The surface this nanobody covers is a strand and its neighbouring loops on a 1,4-alpha-glucan branching enzyme from Alphaproteobacteria, where hydrophobic side chains lie among charged ones. Every structure here, and every gain or loss in binding, is computed rather than measured.

Target sequence, possibly one domain of the enzyme: MSASKTTTDHDTIRKWAESRDGHPARVKGASNGGLLRIDFGKPEERLEEISWEDFFRIFDENKLAFLFQDRTAEGKVSRFFKFIDRD

Starting nanobody: DVQLVESGGGLVQPGGSLRLSCAASGRISDDYVMGWFRQAPGKEREFIGAILLKVGKTYYALSEYGRFTISRDNSKNTLYLQMNSLRPEDTAVYYCAASDDALLTRARGYEYWGQGTLVTVSS

Co-folded model of the target and the binder:
Amino acid sequence: MSASKTTTDHDTIRKWAESRDGHPARVKGASNGGLLRIDFGKPEERLEEISWEDFFRIFDENKLAFLFQDRTAEGKVSRFFKFIDRD
Amino acid sequence: DVQLVESGGGLVQPGGSLRLSCAASGRISDDYVMGWFRQAPGKEREFIGAILLKVGKTYYALSEYGRFTISRDNSKNTLYLQMNSLRPEDTAVYYCAASDDALLTRARGYEYWGQGTLVTVSS
Repeated sequence: MSASKTTTDHDTIRKWAESRDGHPARVKGASNGGLLRIDFGKPEERLEEISWEDFFRIFDENKLAFLFQDRTAEGKVSRFFKFIDRD
Repeated sequence: DVQLVESGGGLVQPGGSLRLSCAASGRISDDYVMGWFRQAPGKEREFIGAILLKVGKTYYALSEYGRFTISRDNSKNTLYLQMNSLRPEDTAVYYCAASDDALLTRARGYEYWGQGTLVTVSS
């Protein structure tokens, strides 16, 4: 089993996401930096892709941290993540 | 389509312990997170902790200082909150919540809620 990690480092988050075909996104119509997402290639009508610049601006403004996993217990590449409160 | 029912609340003296249960029914997949929140009078719902079903790990708010433990039974249908060394400040309605949303530690990230169970810590 691989342990979960936490980071606020933008380059770490971007590299993790992009290596997994993830793109920065948000839920359409969400206000005040609403609900950030990483879109892993499945188009969803309720999501809009945004720039990494906008993603990280919202991330920082809402004082979020990124909880993520590199690999599953089976050793496969993981796409698991959550946003948590920044300490 | 997910239903959550808390139980186990009551009156307990300072320094005491209490275990809360949350029975879950309906469609719950490994992508879900189950968590505990509480709400004291006049305050917002406060995140206590969660279990991340997919990775099998627990995550706790720092404010609890190790007094509370989240666990679940083998069936994955019941979530527990073990509370030790209770203080009057722990008096609140305790809520079980579930979601597949990315936002773990904030109430707005949770779609399903129980009706709550009252815990009163007082002599």

Numbering is sequential along each chain, not by an antibody scheme. Residues belong to the nanobody unless marked as the target's.

## Round 1

Q: Is predicted binding gained or reduced with asparagine in place of Asp101?

A: Reduced. In CDR3, Asp101 forms a salt bridge with target Arg37 and a backbone hydrogen bond to target Lys82. Asparagine has a similar shape but no charge, and the variant finds no reliable pose. The charge probably helps in this starting context.

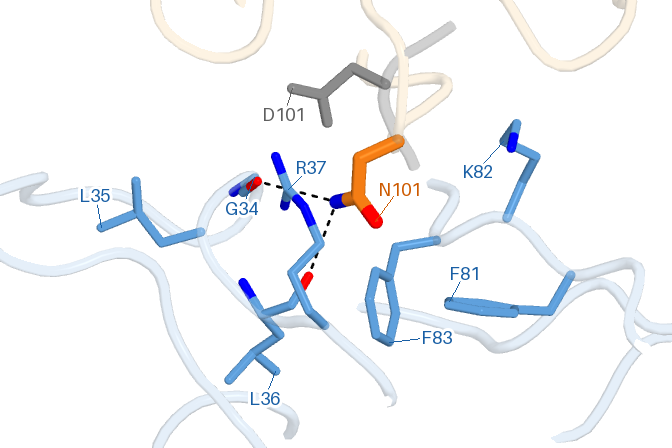
Asparagine (orange) in place of Asp101 (gray), with target residues including Arg37 and Lys82 in blue. Throughout, dashed lines are the polar contacts of just the one model drawn; a bond that most other predictions lack is treated as absent in the text.

## Round 2

Q: Do tyrosine in place of Val33, tryptophan in place of Tyr59, glutamate in place of Asp101 and tyrosine in place of Thr105 cost us any predicted binding?

A: Yes, a great deal. Tyr59 rested against target Ile84, while Thr105 touched target Ile84 and hydrogen-bonded to target Asp85. All four replacements add bulk, so crowding is plausible, but no dependable pose emerges and none can be singled out.

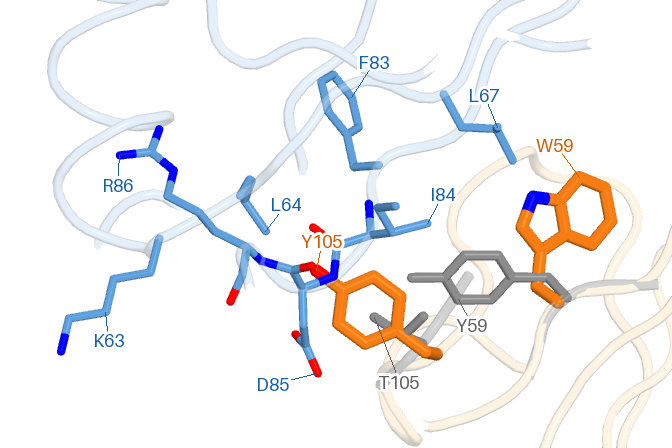
Tyrosine in place of Thr105 and tryptophan in place of Tyr59, overlaid on the earlier pose near target Ile84 and Asp85.

## Round 3

Q: Tighter or looser binding after putting lysine in place of Thr105?

A: Looser, by prediction, with no settled pose. Threonine hydrogen-bonds to both the backbone and side chain of target Asp85. Lysine offers a complementary charge but is probably too long to reproduce that close fit.

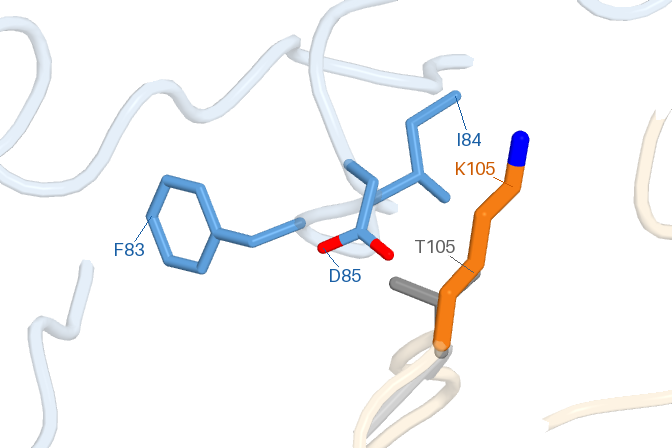
Lysine in place of Thr105, overlaid on the earlier pose beside target Ile84 and Asp85.

## Round 4

Q: What is your verdict on glycine in place of Ala102: a help, a hindrance, or neither?

A: A predicted hindrance. Ala102 lies against target Phe81 and Phe83 and pairs its backbone with the latter's. Glycine removes the methyl group and adds flexibility, either of which could explain why the pose becomes uncertain.

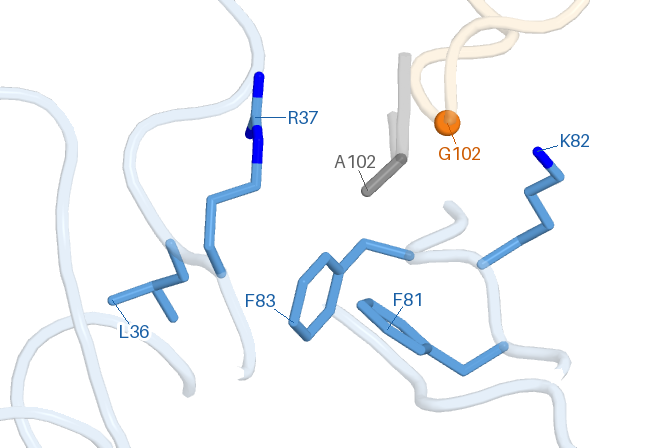
Glycine in place of Ala102, near target Phe81 and Phe83.

## Round 5

Q: Is modelled binding gained or reduced with proline in place of Val33?

A: Gained, by a wide margin. In CDR1, valine only grazed target Lys82, whereas proline sits against it. Elsewhere, Arg108 gains contact with target Leu35 and a hydrogen bond to target Asn62, while Lys54 leaves target Phe80. The rigid ring may help seat the loops. This replaces the start as the best design so far.

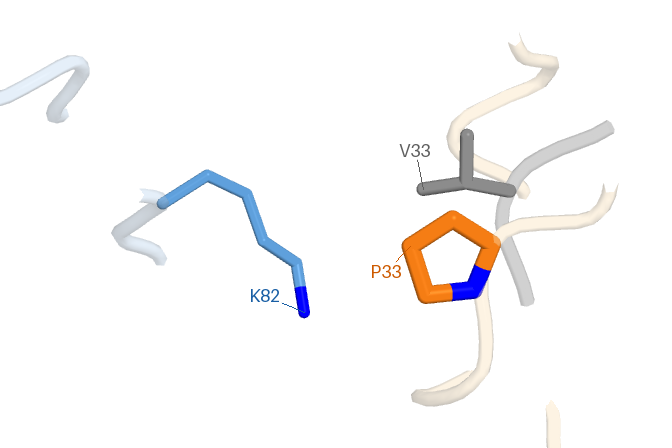
Proline in place of Val33, beside target Lys82.

## Round 6

Q: Do phenylalanine in place of Val55, serine in place of Lys57, glycine in place of Leu104 and threonine in place of Arg108 cost us anything?

A: Yes, much predicted binding is lost. Val55 touched target Phe80, Lys57 bonded to the backbone of target Ser2, Leu104 lay across target Lys82 and Ile84, and Arg108 reached target Leu35 and Asn62. No convincing pose remains. Losing the leucine's hydrophobic surface is one suspect among several.

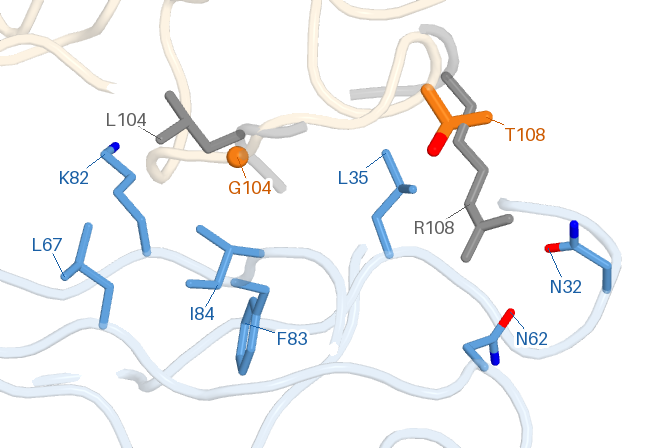
Glycine in place of Leu104 and threonine in place of Arg108, overlaid on the earlier pose near target Asn62, Lys82 and Ile84.

## Round 7

Q: Tighter or looser binding with phenylalanine in place of Leu52?

A: Far looser, as computed. Leu52 in CDR2 meets target Phe80. Phenylalanine is also hydrophobic, yet the variant cannot be placed reliably, suggesting that a broad, flat ring fits poorly here.

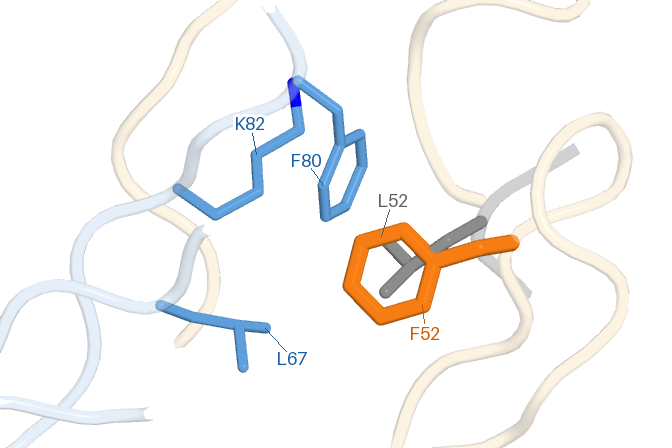
Phenylalanine in place of Leu52, near target Leu67, Phe80 and Lys82.

## Round 8

Q: Is isoleucine in place of Val55 a help, a hindrance, or neither?

A: A help to predicted binding. This CDR2 residue keeps its contact with target Phe80 and now reaches target Gln69. Lys54 returns to target Phe80, although Arg108 leaves target Leu35. The extra carbon seems to extend the packing while preserving the branched shape. Ile55 joins Pro33 in the best design so far.

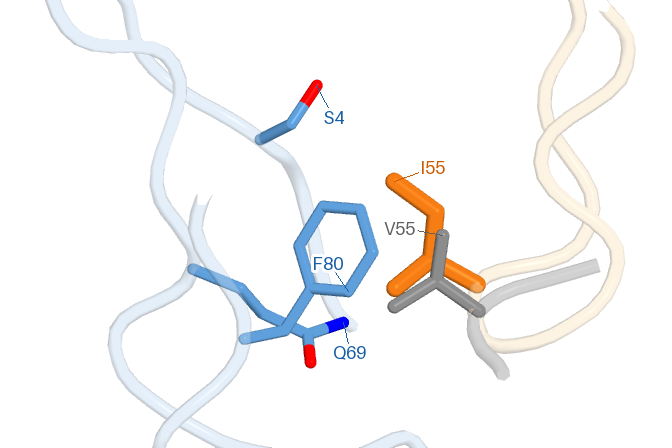
Isoleucine in place of Val55, near target Gln69 and Phe80.

## Round 9

Q: Is predicted binding gained or reduced with phenylalanine in place of Leu52, glycine in place of Lys54, leucine in place of Asp101 and isoleucine in place of Leu104?

A: Greatly reduced. Phe52 touches target Leu67, Phe80 and Lys82, and Ile104 keeps the leucine's contacts. However, Gly54 loses target Phe80, and Leu101 trades its polar bonds for contact with target Leu35. New salt bridges from Asp100 and Glu111 to target Arg46 do not rescue the design. Phe52, harmful alone, may contribute.

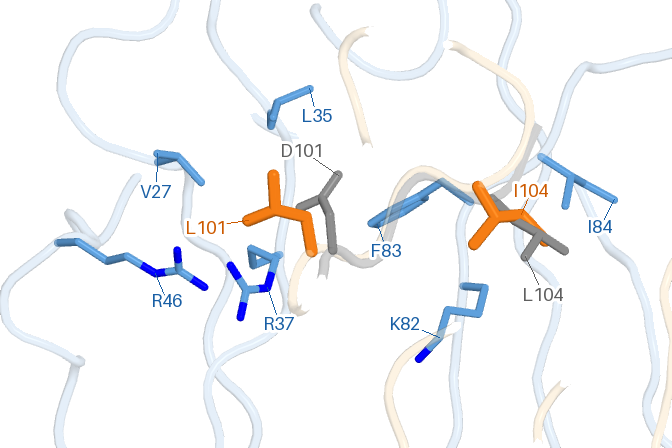
Isoleucine in place of Leu104 and leucine in place of Asp101, near target Leu35, Arg37, Lys82 and Ile84.

## Round 10

Q: Do threonine in place of Ser29, alanine in place of Pro33, glutamine in place of Asp101 and proline in place of Ala102 cost us anything?

A: No, together they gain predicted binding. Pro102 keeps alanine's contacts and adds target Arg37. Gln101 loses the salt bridge but retains the backbone bond to target Lys82, which Leu52 now also touches. Neither Thr29 nor Ala33 makes lasting contact. Proline may brace CDR3 against the strand, though its share is not isolated. All four are carried into the best design so far.

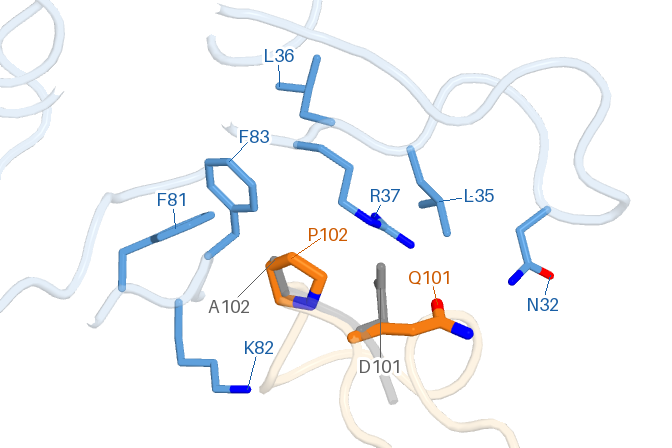
Proline in place of Ala102 and glutamine in place of Asp101, near target Arg37, Phe81, Lys82 and Phe83.

## Round 11

Q: Tighter or looser binding with valine in place of Leu52?

A: Looser, in the model. Valine still touches target Phe80 but no longer target Lys82. The shorter side chain apparently cannot span both.

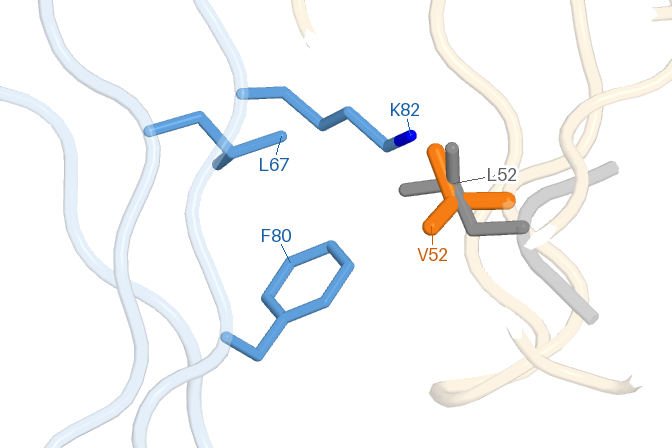
Valine in place of Leu52, near target Phe80 and Lys82.

## Round 12

Q: Could you give your verdict on phenylalanine in place of Leu52, tryptophan in place of Gln101, arginine in place of Thr105 and tyrosine in place of Arg108: help, hindrance, or neither?

A: A large predicted hindrance. Gln101, Thr105 and Arg108 hydrogen-bonded to target Lys82, Asp85 and Asn62, respectively, and the variant has no trustworthy pose. Phe52 and a long, positive residue at 105 each hurt earlier, so the harm may be shared.

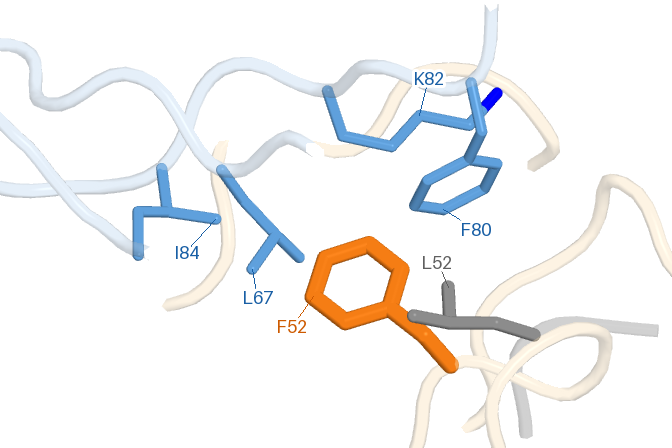
Phenylalanine in place of Leu52, near target Phe80, Lys82 and Ile84.

## Round 13

Q: Is computed binding gained or reduced with tyrosine in place of Leu52, isoleucine in place of Leu103, glutamate in place of Leu104 and leucine in place of Arg108?

A: Sharply reduced. The original leucines covered target Phe80, Lys82, Phe83 and Ile84, and Arg108 bonded to target Asn62. The ring at 52 or the charge beside target Ile84 may be responsible, but the combined replacements and unresolved pose leave the cause open.

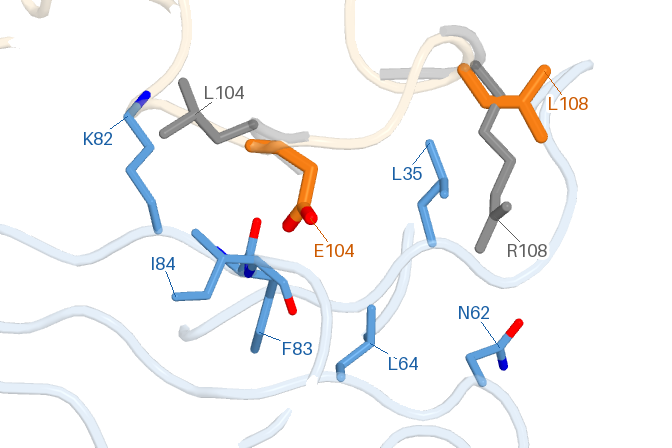
Leucine in place of Arg108 and glutamate in place of Leu104, overlaid on the earlier pose near target Asn62, Lys82 and Ile84.

## Round 14

Q: Does glutamate in place of Pro102 cost us anything?

A: Yes, predicted binding falls steeply. Glutamate forms a salt bridge with target Arg37 and still touches target Phe83, but loses the backbone bond there and the contact with target Phe81. The pose shifts, taking Ile55 off target Phe80 and Tyr59 off target Ile84. A charge pair seems a poor exchange for alignment with the strand.

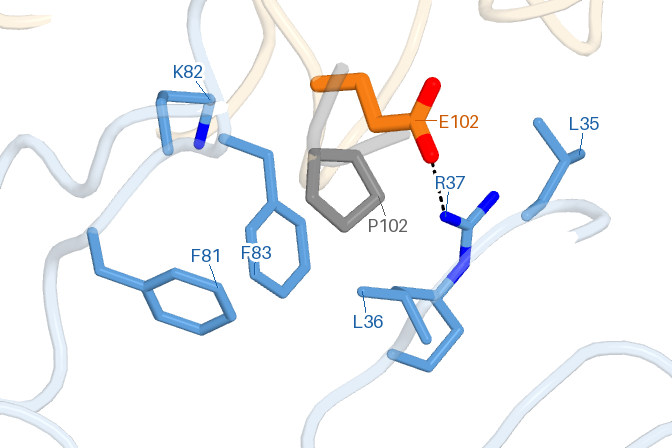
Glutamate in place of Pro102, near target Arg37, Phe81 and Phe83.

## Round 15

Q: Tighter or looser binding with tryptophan in place of Arg106?

A: Much looser, by prediction. Arg106 in CDR3 forms a salt bridge with target Asp85 and hydrogen-bonds to the backbone of target Asn62. Bulky, neutral tryptophan probably cannot link the two, and no clear pose results.

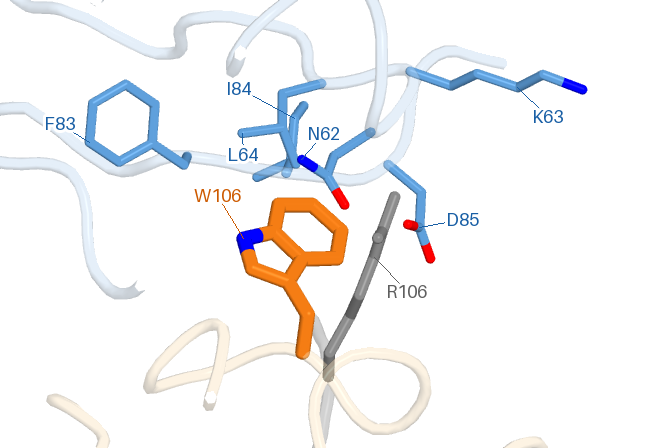
Tryptophan in place of Arg106, near target Asn62 and Asp85.

## Round 16

Q: Your verdict on valine in place of Tyr59, tyrosine in place of Pro102, isoleucine in place of Leu104 and histidine in place of Arg106: help, hindrance, or neither?

A: A hindrance to modelled binding. Tyr102 and Ile104 preserve their predecessors' contacts, and Leu52 and Lys57 gain target Leu67. But Val59 only brushes target Ile84, and His106, though hydrogen-bonded to target Asp85, loses the salt bridge and the bond to target Asn62. Those losses plausibly outweigh the gains.

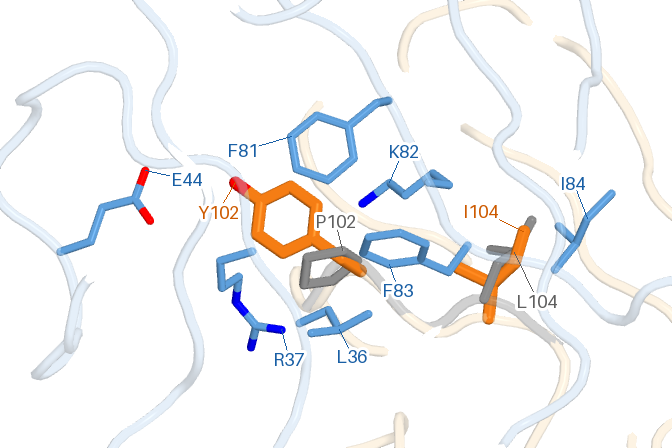
Tyrosine in place of Pro102 and isoleucine in place of Leu104, near target Arg37, Phe81, Phe83 and Ile84.

## Round 17

Q: Is predicted binding gained or reduced with phenylalanine in place of Arg106?

A: Heavily reduced. The ring rests against target Leu64 and Asp85 but supplies neither of arginine's polar bonds. Packing alone appears to be no substitute for them.

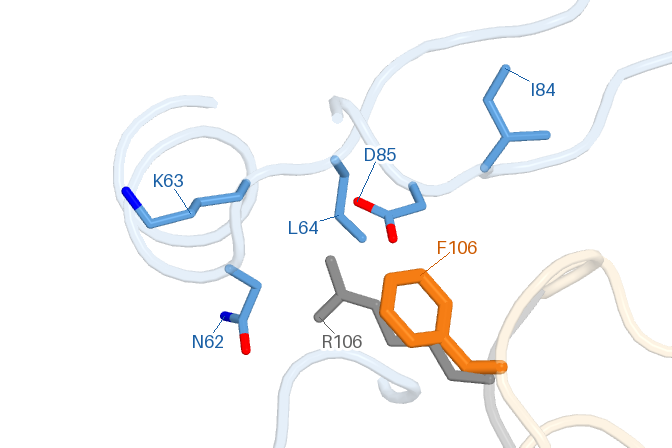
Phenylalanine in place of Arg106, near target Asn62, Leu64 and Asp85.

## What the target wants

The best design overall comes from round 10 and is predicted to bind far better than the start. It carries Thr29, Ala33, Ile55, Gln101 and Pro102.

Final nanobody: DVQLVESGGGLVQPGGSLRLSCAASGRITDDYAMGWFRQAPGKEREFIGAILLKIGKTYYALSEYGRFTISRDNSKNTLYLQMNSLRPEDTAVYYCAASDQPLLTRARGYEYWGQGTLVTVSS

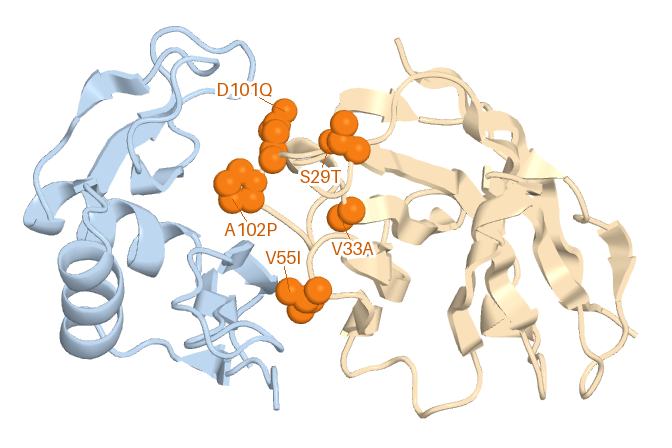
The final complex, with the target pale blue, the nanobody pale orange and side chains that differ from the start as orange spheres.

The predictions favor a CDR3 aligned with the target strand, with positions 102 and 104 pairing their backbones with target Phe83. Proline at 102 and leucine at 104 suit that hydrophobic stretch. Target Asp85 and Asn62 call for polar partners: compact threonine at 105, arginine at 106 and, less certainly, arginine at 108. The salt bridge at 101 is dispensable in at least one combination. Proline at 33 helps greatly alone, yet the best design does without it.

In CDR2, the predictions favor aliphatic side chains around target Phe80, with leucine at 52 and isoleucine at 55, while Tyr59 covers target Ile84. They disfavor aromatic rings or the shorter valine at 52, glycine or glutamate at 102, long side chains at 105, and aromatic replacements for Arg106.